Refining a minibinder against a STAS domain protein

The target is a STAS domain-containing protein from an unclassified member of Candidatus Tectomicrobia, and the sequence used here may be just one domain of it. Its binding site comprises one face of a helix, the loop that follows, and a short strand leading into an acidic tail.

Target sequence: MTCRWPEAGVTAPQPETLVEEAAFSLLREGTRFTLSGDVDAGAAARVLQALEEKAGGGEAAELLLDEAEIIGGPAAARMVDAVRLLLDRFARLRLVRAPQALAHTLYRVGMLQPGSRLELIAPREEEGRAS

Starting minibinder, 94 residues: QNFGIDIENFTLKDYAKLMKKLKEMPSKEVIKFVKKVVKELAKKSKSKDLKRLAKKAIKYFDKVLKKKKEPSFDDIDNVMFKLNQVFMMFLQSQ

Modelled complex:
């Protein structure tokens, strides 16, 4: 048995877990939030609730979405509510690698205005398109 | 036809004019112009992600332009969305 507990002075912090479930998770590292997994309407509601309780506030936040799949229109609509909540708490919000379903929903509700407080960073490309 | 829009120095004001034109007076000629704008934005950017996004947008515009019918409401909505995505990414890359 060679496993030891770290001595004092360990400096490898981990992201804080805001939600952890079998299909999805929400992590926070300062003002950077990472959503991963399959996010149906129920999962999106729990994301919104966790952010309501724990997001804090400040100048800027990021929501990393590269590993998230938003499942269906109701989930996308609730994720719009989560984005609105973050915009109420932070002066600026960046959505990193947002899936097209969410990006299009945000566009259709008028939230994607160039130069606004909400930015899409490297949104994910449309899936399943060949040639 | 430039619709009062400067392709070479495409600004937020130009973007707003073009989006308004697409919404109020859509046509294949306007979509051809959107294609020119997206090409110019991609040319000016050093971002590989933007160039890739622009290429896909242009492929979509060409699909709409090949149809015998005038663009549908859904066609125009998708053109506007793709222009929005490209221009937002362009502003970020500056």
């Amino acid at each position: 048995m060679t496993c030891r507990w770290p001595e004092a002075g360990v400096t490898a912090p981990q992201p804080e877990t805001l939600v952890e479930e079998a299909a999805f998770s929400l992590l926070r590292e300062g003002t950077r939030f990472t959503l991963s997994g399959d996010v149906d309407a129920g999962a999106a509601a729990r994301v919104l609730q966790a952010l309501e309780e724990k997001a804090g506030g400040g100048e800027a936040a990021e929501l990393l979405l590269d590993e998230a799949e938003i499942i269906g229109g109701p989930a996308a609509a609730r994720m719009v509510d989560a984005v609105r909540l973050l915009l109420d708490r932070f002066a600026r919000l960046r959505l990193v690698r947002a899936p097209q379903a969410l990006a299009h929903t945000l566009y259709r509700v008028g939230m994607l205005q160039p130069g606004s407080r909400l930015e899409l960073i490297a949104p994910r490309e449309e899936e399943g398109r060949a040639s | 036809q430039n619709f009062g829009i400067d392709i070479e120095n495409f600004t937020l004001k130009d973007y707003a004019k073009l989006m308004k034109k697409l919404k109020e007076m859509p046509s294949k000629e306007v979509i051809k112009f959107v294609k020119k704008v997206v090409k110019e934005l991609a040319k000016k950017s050093k971002s590989k992600d933007l160039k890739r996004l622009a290429k896909k947008a242009i492929k979509y515009f060409d699909k709409v332009l090949k149809k015998k019918k005038e663009p549908s409401f859904d066609d125009i909505d998708n053109v506007m969305f793709k222009l929005n995505q490209v221009f937002m990414m362009f502003l970020q890359s500056q």

All structures and changes in binding described here come from computer predictions, with nothing measured in a lab.

At the start, the binder engages the site mainly through its helix 4. Binder D77, F81 and N84 meet the target helix, F87, M88 and L91 gather around target P114 in the loop, and M89 and Q92 reach the strand and the start of the tail. Binder helix 1 also touches target Y107 and P114, while helix 3 reaches target E125. Each round makes one swap in the best design so far, and the swap is carried forward only if predicted binding improves.

Round 1 swaps F to V at position 81, in helix 4. The resulting complex is predicted to be far looser than with the starting design. Binder F81 lies against target A103, H104 and Y107, whereas the valine variant cannot be placed on the target with confidence. Valine is hydrophobic too, but it is probably too short to cover this face of the target helix. F81 stays.

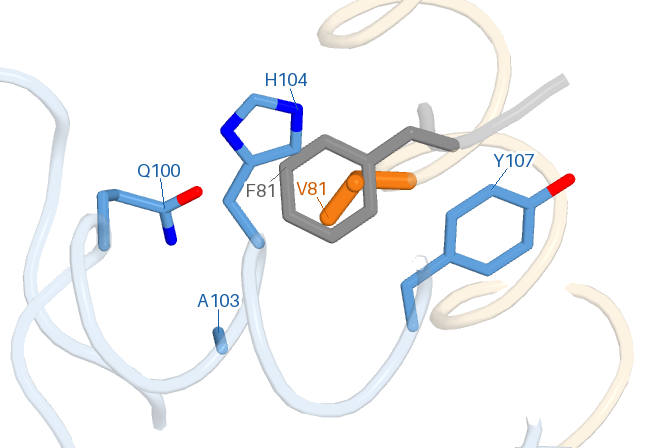
F to V at position 81, with the old side chain in gray, the new one in orange, and target Q100, A103, H104 and Y107 in blue. Dashes in these pictures mark polar contacts in a single prediction; the text counts only contacts that most of the models share.

Round 2 swaps N to Q at position 84, in helix 4. Were the binder to take this on, the expected result would be a loss of binding. Binder N84 rests on target Y107 and hydrogen bonds to the backbone of target L112. Glutamine gives no reliable model of the complex. It carries the same amide one carbon farther out, which suggests that reach matters as much as chemistry here. N84 stays.

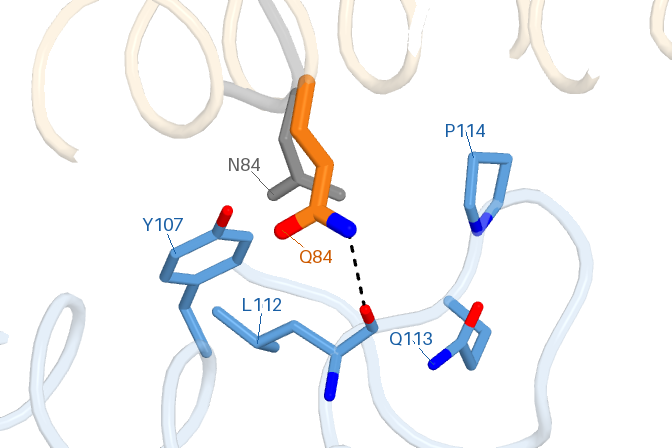
N to Q at position 84, with target Y107, L112, Q113 and P114.

Round 3 swaps L to M at position 12, in helix 1. Modeling suggests that the binder retains its affinity for the target. Both side chains sit against target P114, so this contact seems to accept either of two similarly sized hydrophobic residues. With nothing gained, L12 is kept.

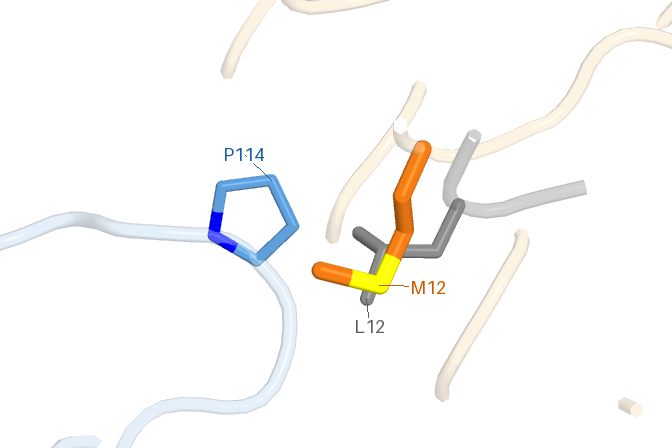
L to M at position 12, with target P114.

Round 4 swaps D to S at position 77, in helix 4. The predicted effect on binding, judged against the best design so far, is a reduction. Binder D77 hydrogen bonds to target H104 and forms a salt bridge with target R108, while serine only grazes Y107 and R108. Being shorter and uncharged, it apparently cannot replace either interaction, and the swap is dropped.

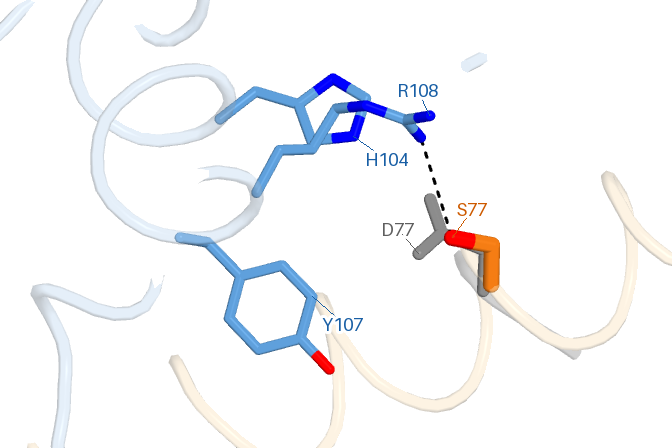
D to S at position 77, with target H104, Y107 and R108.

Round 5 swaps L to K at position 91, near the end of helix 4. The modeled complex is likely no tighter or looser than before. Leucine touches target P114, but lysine finds no lasting partner, and binder M88 shifts from target P114 to Q113. The leucine contact appears dispensable, perhaps because other binder residues also surround that proline. The swap is not carried forward.

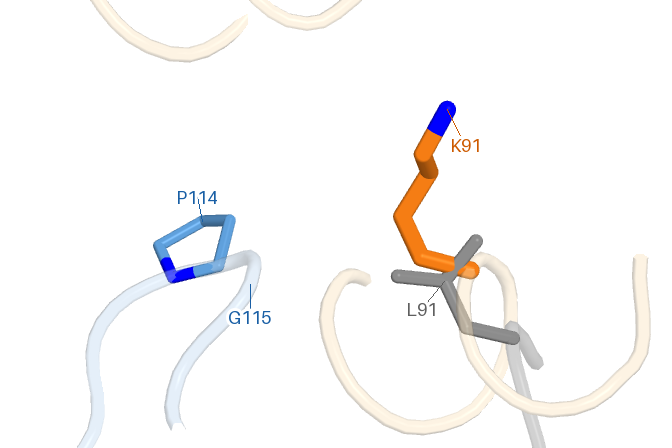
L to K at position 91, with target P114 and G115.

Round 6 swaps Q to P at position 85, in the middle of helix 4. Were the binder to adopt it, the predicted result would be a large loss of binding. Glutamine only brushes target Q100, A103 and P123, so there is little contact to lose, yet the proline variant has no dependable placement. The likely cause lies in the backbone: proline lacks the amide hydrogen that a helix needs and may kink the main binding helix. The swap is discarded.

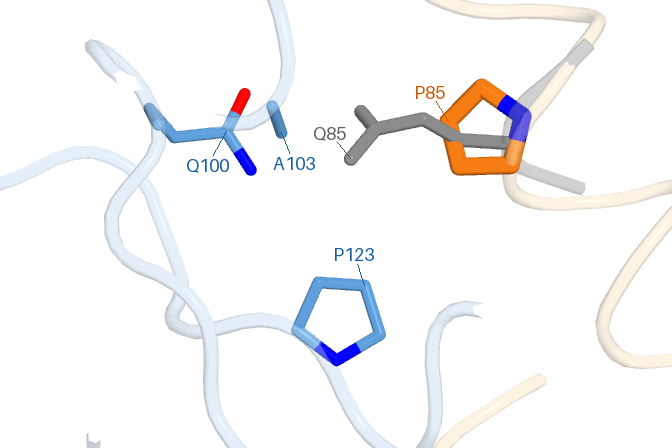
Q to P at position 85, with the variant laid onto the earlier design's pose beside target Q100, A103 and P123.

Round 7 swaps D to K at position 77. Modeling suggests that the binder loses a great deal of affinity. Where aspartate pairs with target H104 and R108, lysine leaves the arrangement of the complex uncertain. A positive charge near R108 would replace attraction with repulsion, which may be why it costs more than serine. D77 stays.

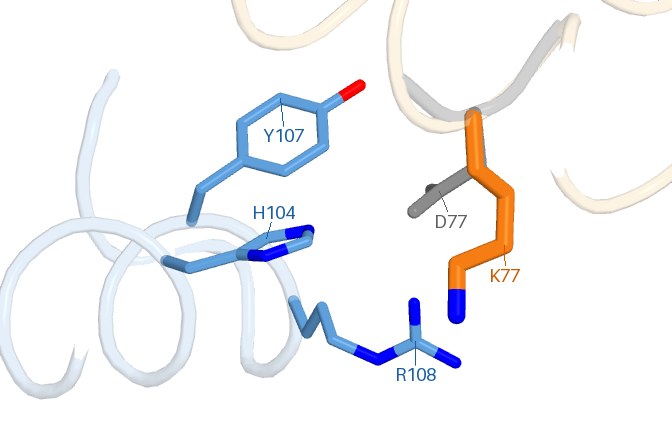
D to K at position 77, with the variant laid onto the earlier design's pose beside target H104, Y107 and R108.

Round 8 swaps M to Y at position 88, in helix 4. The computed effect on binding is a reduction. Methionine lies against target L112 and P114. Tyrosine keeps these partners, adds target Q113, E119 and L120, and hydrogen bonds to the backbone of L118. The contacts do not explain the loss, and they show that touching more of the target need not improve a prediction. M88 is kept.

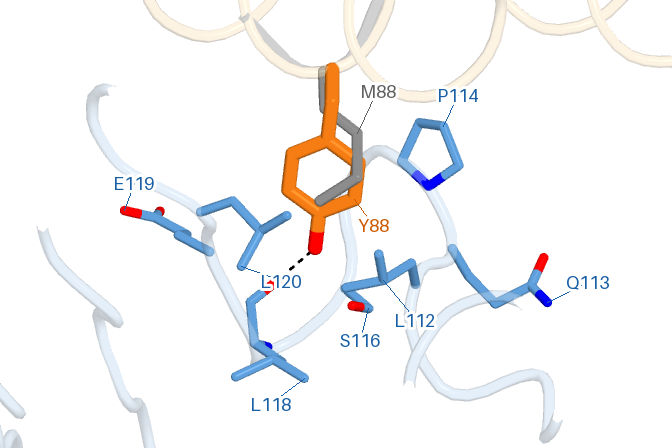
M to Y at position 88, with target L112, Q113, P114, L118, E119 and L120.

Round 9 swaps F to H at position 81. The complex bearing this swap is predicted to be much looser than with the best design so far. The fit of phenylalanine against target A103, H104 and Y107 gives way to a model too uncertain to interpret. Histidine offers a ring, but a smaller and more polar one. Taken with valine, it suggests that this spot needs both size and hydrophobicity, so F81 remains.

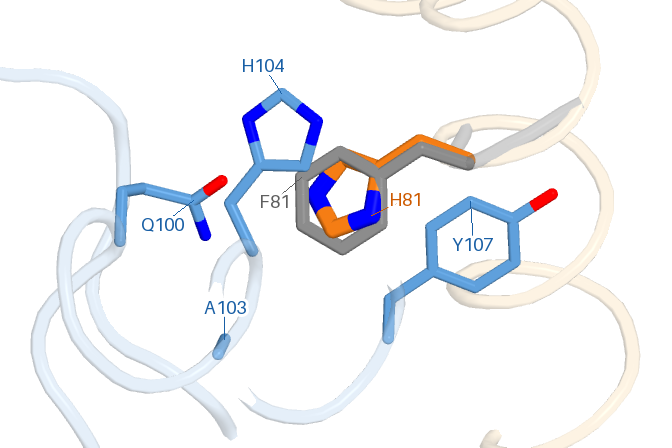
F to H at position 81, with the variant laid onto the earlier design's pose beside target Q100, A103, H104 and Y107.

Round 10 swaps Q to Y at position 92, at the end of helix 4. With this swap, the binder would be expected to bind less well. Glutamine hydrogen bonds to the backbone of target L120 and leans on I121. With tyrosine the binder docks differently, and the new side chain hydrogen bonds to target Q100 while lying across Q100, A103, H104 and Y107. That is largely the patch F81 otherwise occupies, so the large ring may encourage a competing, poorer arrangement. Q92 stays.

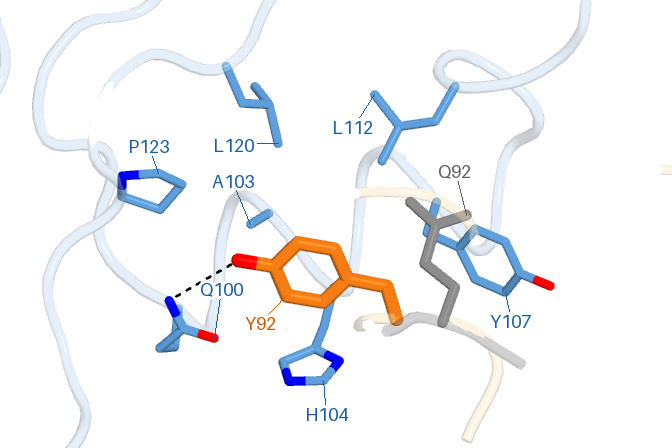
Q to Y at position 92, with the old binder laid onto the new pose beside target Q100, A103, H104, Y107 and L120.

Round 11 swaps D to R at position 77. Modeling points to a steep fall in affinity. In place of the aspartate's bonds to target H104 and R108, there is no trustworthy picture of the interface. Arginine is a versatile hydrogen bond donor, yet it fares like lysine, supporting the inference that positive charge is unwelcome beside R108. The swap is dropped.

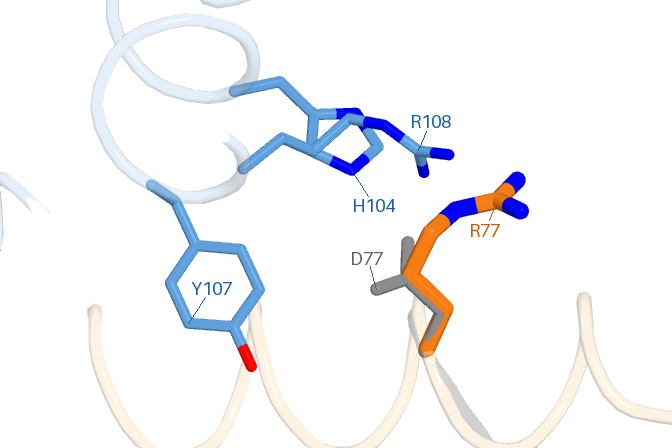
D to R at position 77, with the variant laid onto the earlier design's pose beside target H104, Y107 and R108.

Round 12 swaps D to N at position 77. Judged against the best design so far, the predicted effect is reduced binding. Asparagine loses the links to target H104 and R108 and only skims Y107. Because it has nearly the shape of aspartate without the charge, this is the clearest sign that the negative charge itself matters. D77 is kept.

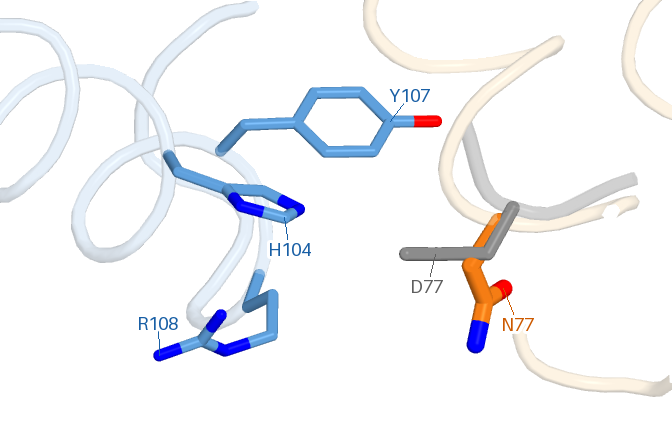
D to N at position 77, with target H104, Y107 and R108.

Round 13 swaps Q to H at position 92. The complex is predicted to be about as tight as before. Histidine gives up the hydrogen bond to the backbone of target L120 but stays on the strand, against E119 and I121. Elsewhere, binder M19 loses touch with target Y107. Compared with tyrosine, this suggests that remaining at the strand matters more than that particular hydrogen bond. Q92 stays.

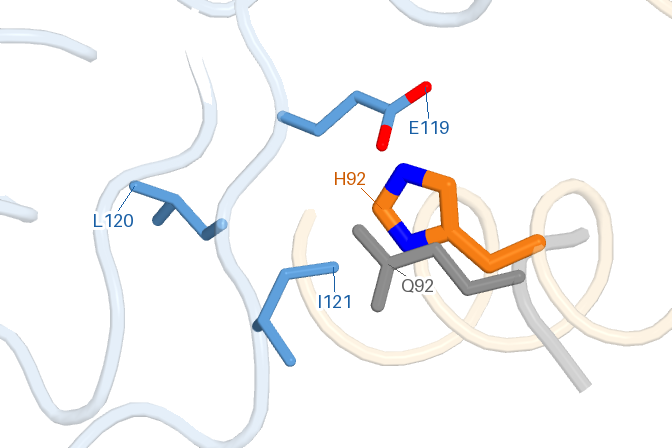
Q to H at position 92, with target E119, L120 and I121.

Round 14 swaps Q to M at position 85. Modeling suggests that the binder gains affinity for the target. Where glutamine makes only glancing contact, methionine settles against target Q100, A103, L120 and P123. Binder D49 also comes to rest on target A122, and binder M88 on target Q113. A flexible nonpolar side chain probably fills this largely hydrophobic space better than an amide, and unlike proline it suits a helix. The M85 variant becomes the best design so far.

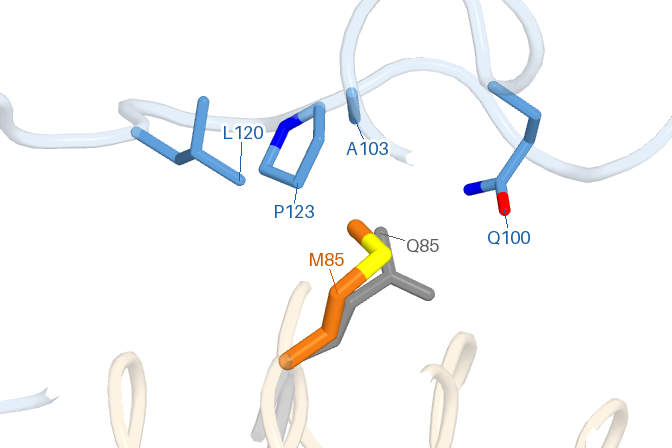
Q to M at position 85, with target Q100, A103, L120 and P123.

Round 15 swaps D to L at position 77, in the design that now carries M85. The computed effect on binding is a large reduction. Aspartate still bonds to target H104 and R108, while the leucine variant finds no convincing way to dock. Leucine can make neither bond and would put a greasy group against polar partners, so charge reversal is apparently not the only way to spoil this contact badly. D77 stays.

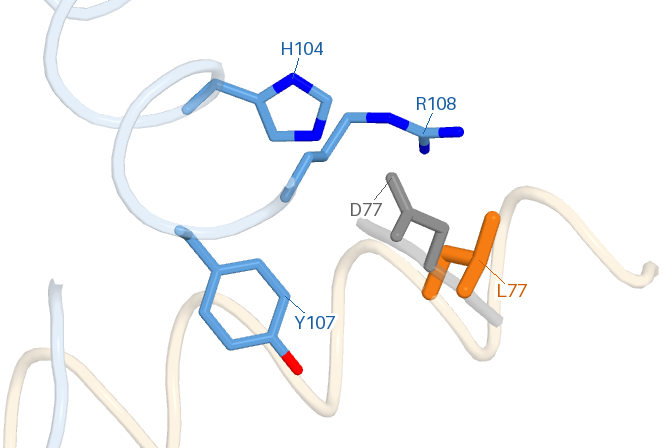
D to L at position 77, with target H104, Y107 and R108.

Round 16 swaps M to W at position 89, in helix 4. The modeled complex is likely looser than with the best design so far. Methionine touches target P123, and tryptophan spreads over I121, A122 and P123. The broader contact does not account for the loss, though a rigid, bulky ring may adapt less well to this surface. M89 is kept.

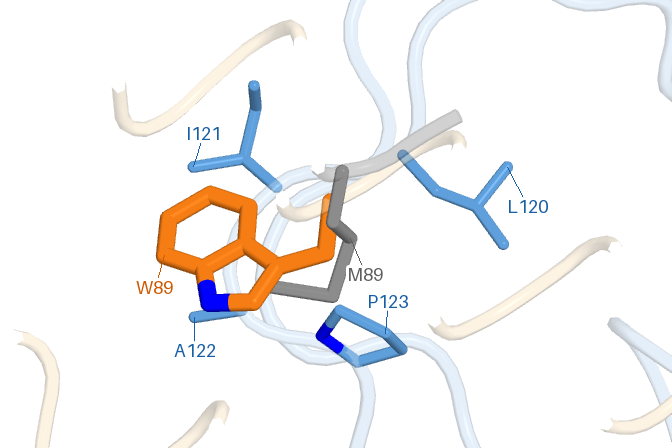
M to W at position 89, with target L120, I121, A122 and P123.

Round 17 swaps K to D at position 56, in helix 3. Were the binder to take this on, the predicted result would be an improvement in binding. In the best design so far, lysine lies against target E125 without the salt bridge it has in the starting design. Aspartate keeps the E125 contact and adds hydrogen bonds to target Q100 and the backbone of E126. Target Q100 also gains a contact with binder F81 and a hydrogen bond with binder K82.

The swap does bring like charges together, with binder D56 near target E126 and binder R52 near target R97. The new network around Q100 seems to outweigh them, so judging by the acidity of the tail alone would mislead. D56 is carried forward alongside M85.

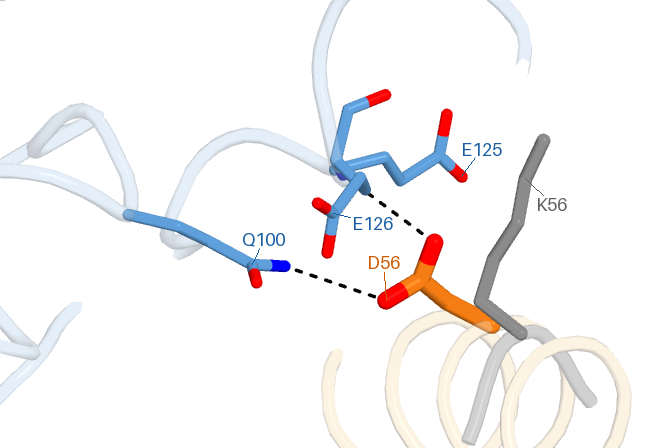
K to D at position 56, with target Q100, E125 and E126.

Round 18 swaps P to G at position 26, in a binder loop. Modeling suggests that affinity is retained. Neither residue keeps any contact with the target. The salt bridge between binder R52 and target E125 disappears at no evident cost, which hints that it contributes little. P26 stays.

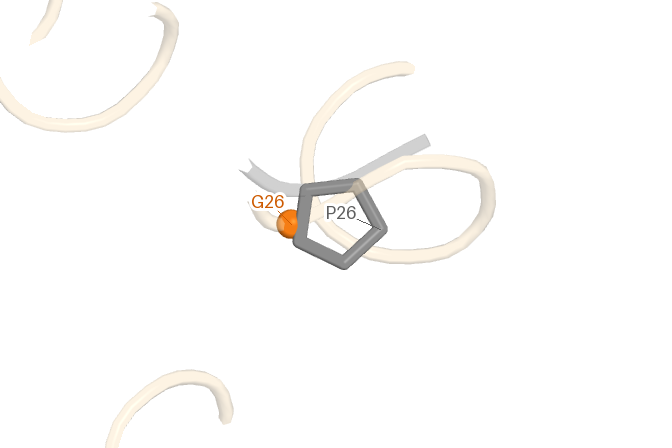
P to G at position 26, with no target residue close enough to be drawn.

The best design overall carries Q to M at position 85 and K to D at position 56. It is predicted to bind far better than the starting design, and its interface is modeled with confidence.

Final sequence: QNFGIDIENFTLKDYAKLMKKLKEMPSKEVIKFVKKVVKELAKKSKSKDLKRLAKDAIKYFDKVLKKKKEPSFDDIDNVMFKLNMVFMMFLQSQ

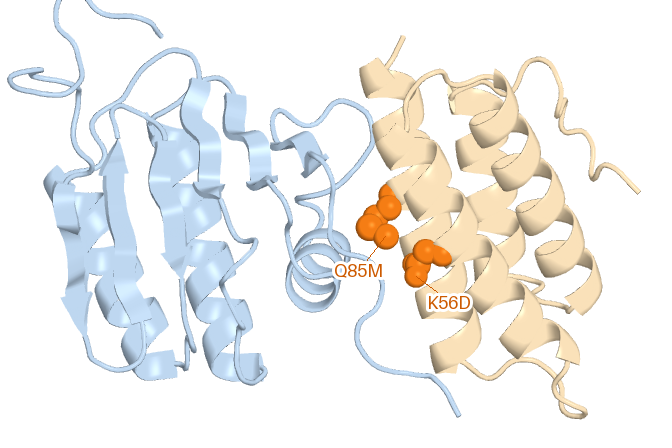
The whole final complex, with the target in pale blue, the binder in pale orange, and the changed side chains M85 and D56 as orange spheres.

For this target, the predictions favor an unbroken binder helix that meets the target helix with specific side chains. Position 77 needs a negative charge, supplied by aspartate, for target H104 and R108. Position 81 needs a large hydrophobic ring across A103, H104 and Y107, and position 84 the short amide of asparagine for the backbone of L112. The computed gains come from a flexible hydrophobic residue at 85, against target Q100 and L120, and from aspartate at 56, which joins binder K82 in engaging target Q100 and E126. The edges are more forgiving, accepting methionine at 12, lysine at 91 and histidine at 92 without benefit.

The predictions disfavor neutral residues at 77, and leucine or a positive charge there most of all. They also argue against smaller or more polar side chains at 81, a longer amide at 84, and proline within the binding helix. At 88, 89 and 92, they prefer the flexible methionine, methionine and glutamine to the bulky aromatics tried, even though those rings touch more of the target.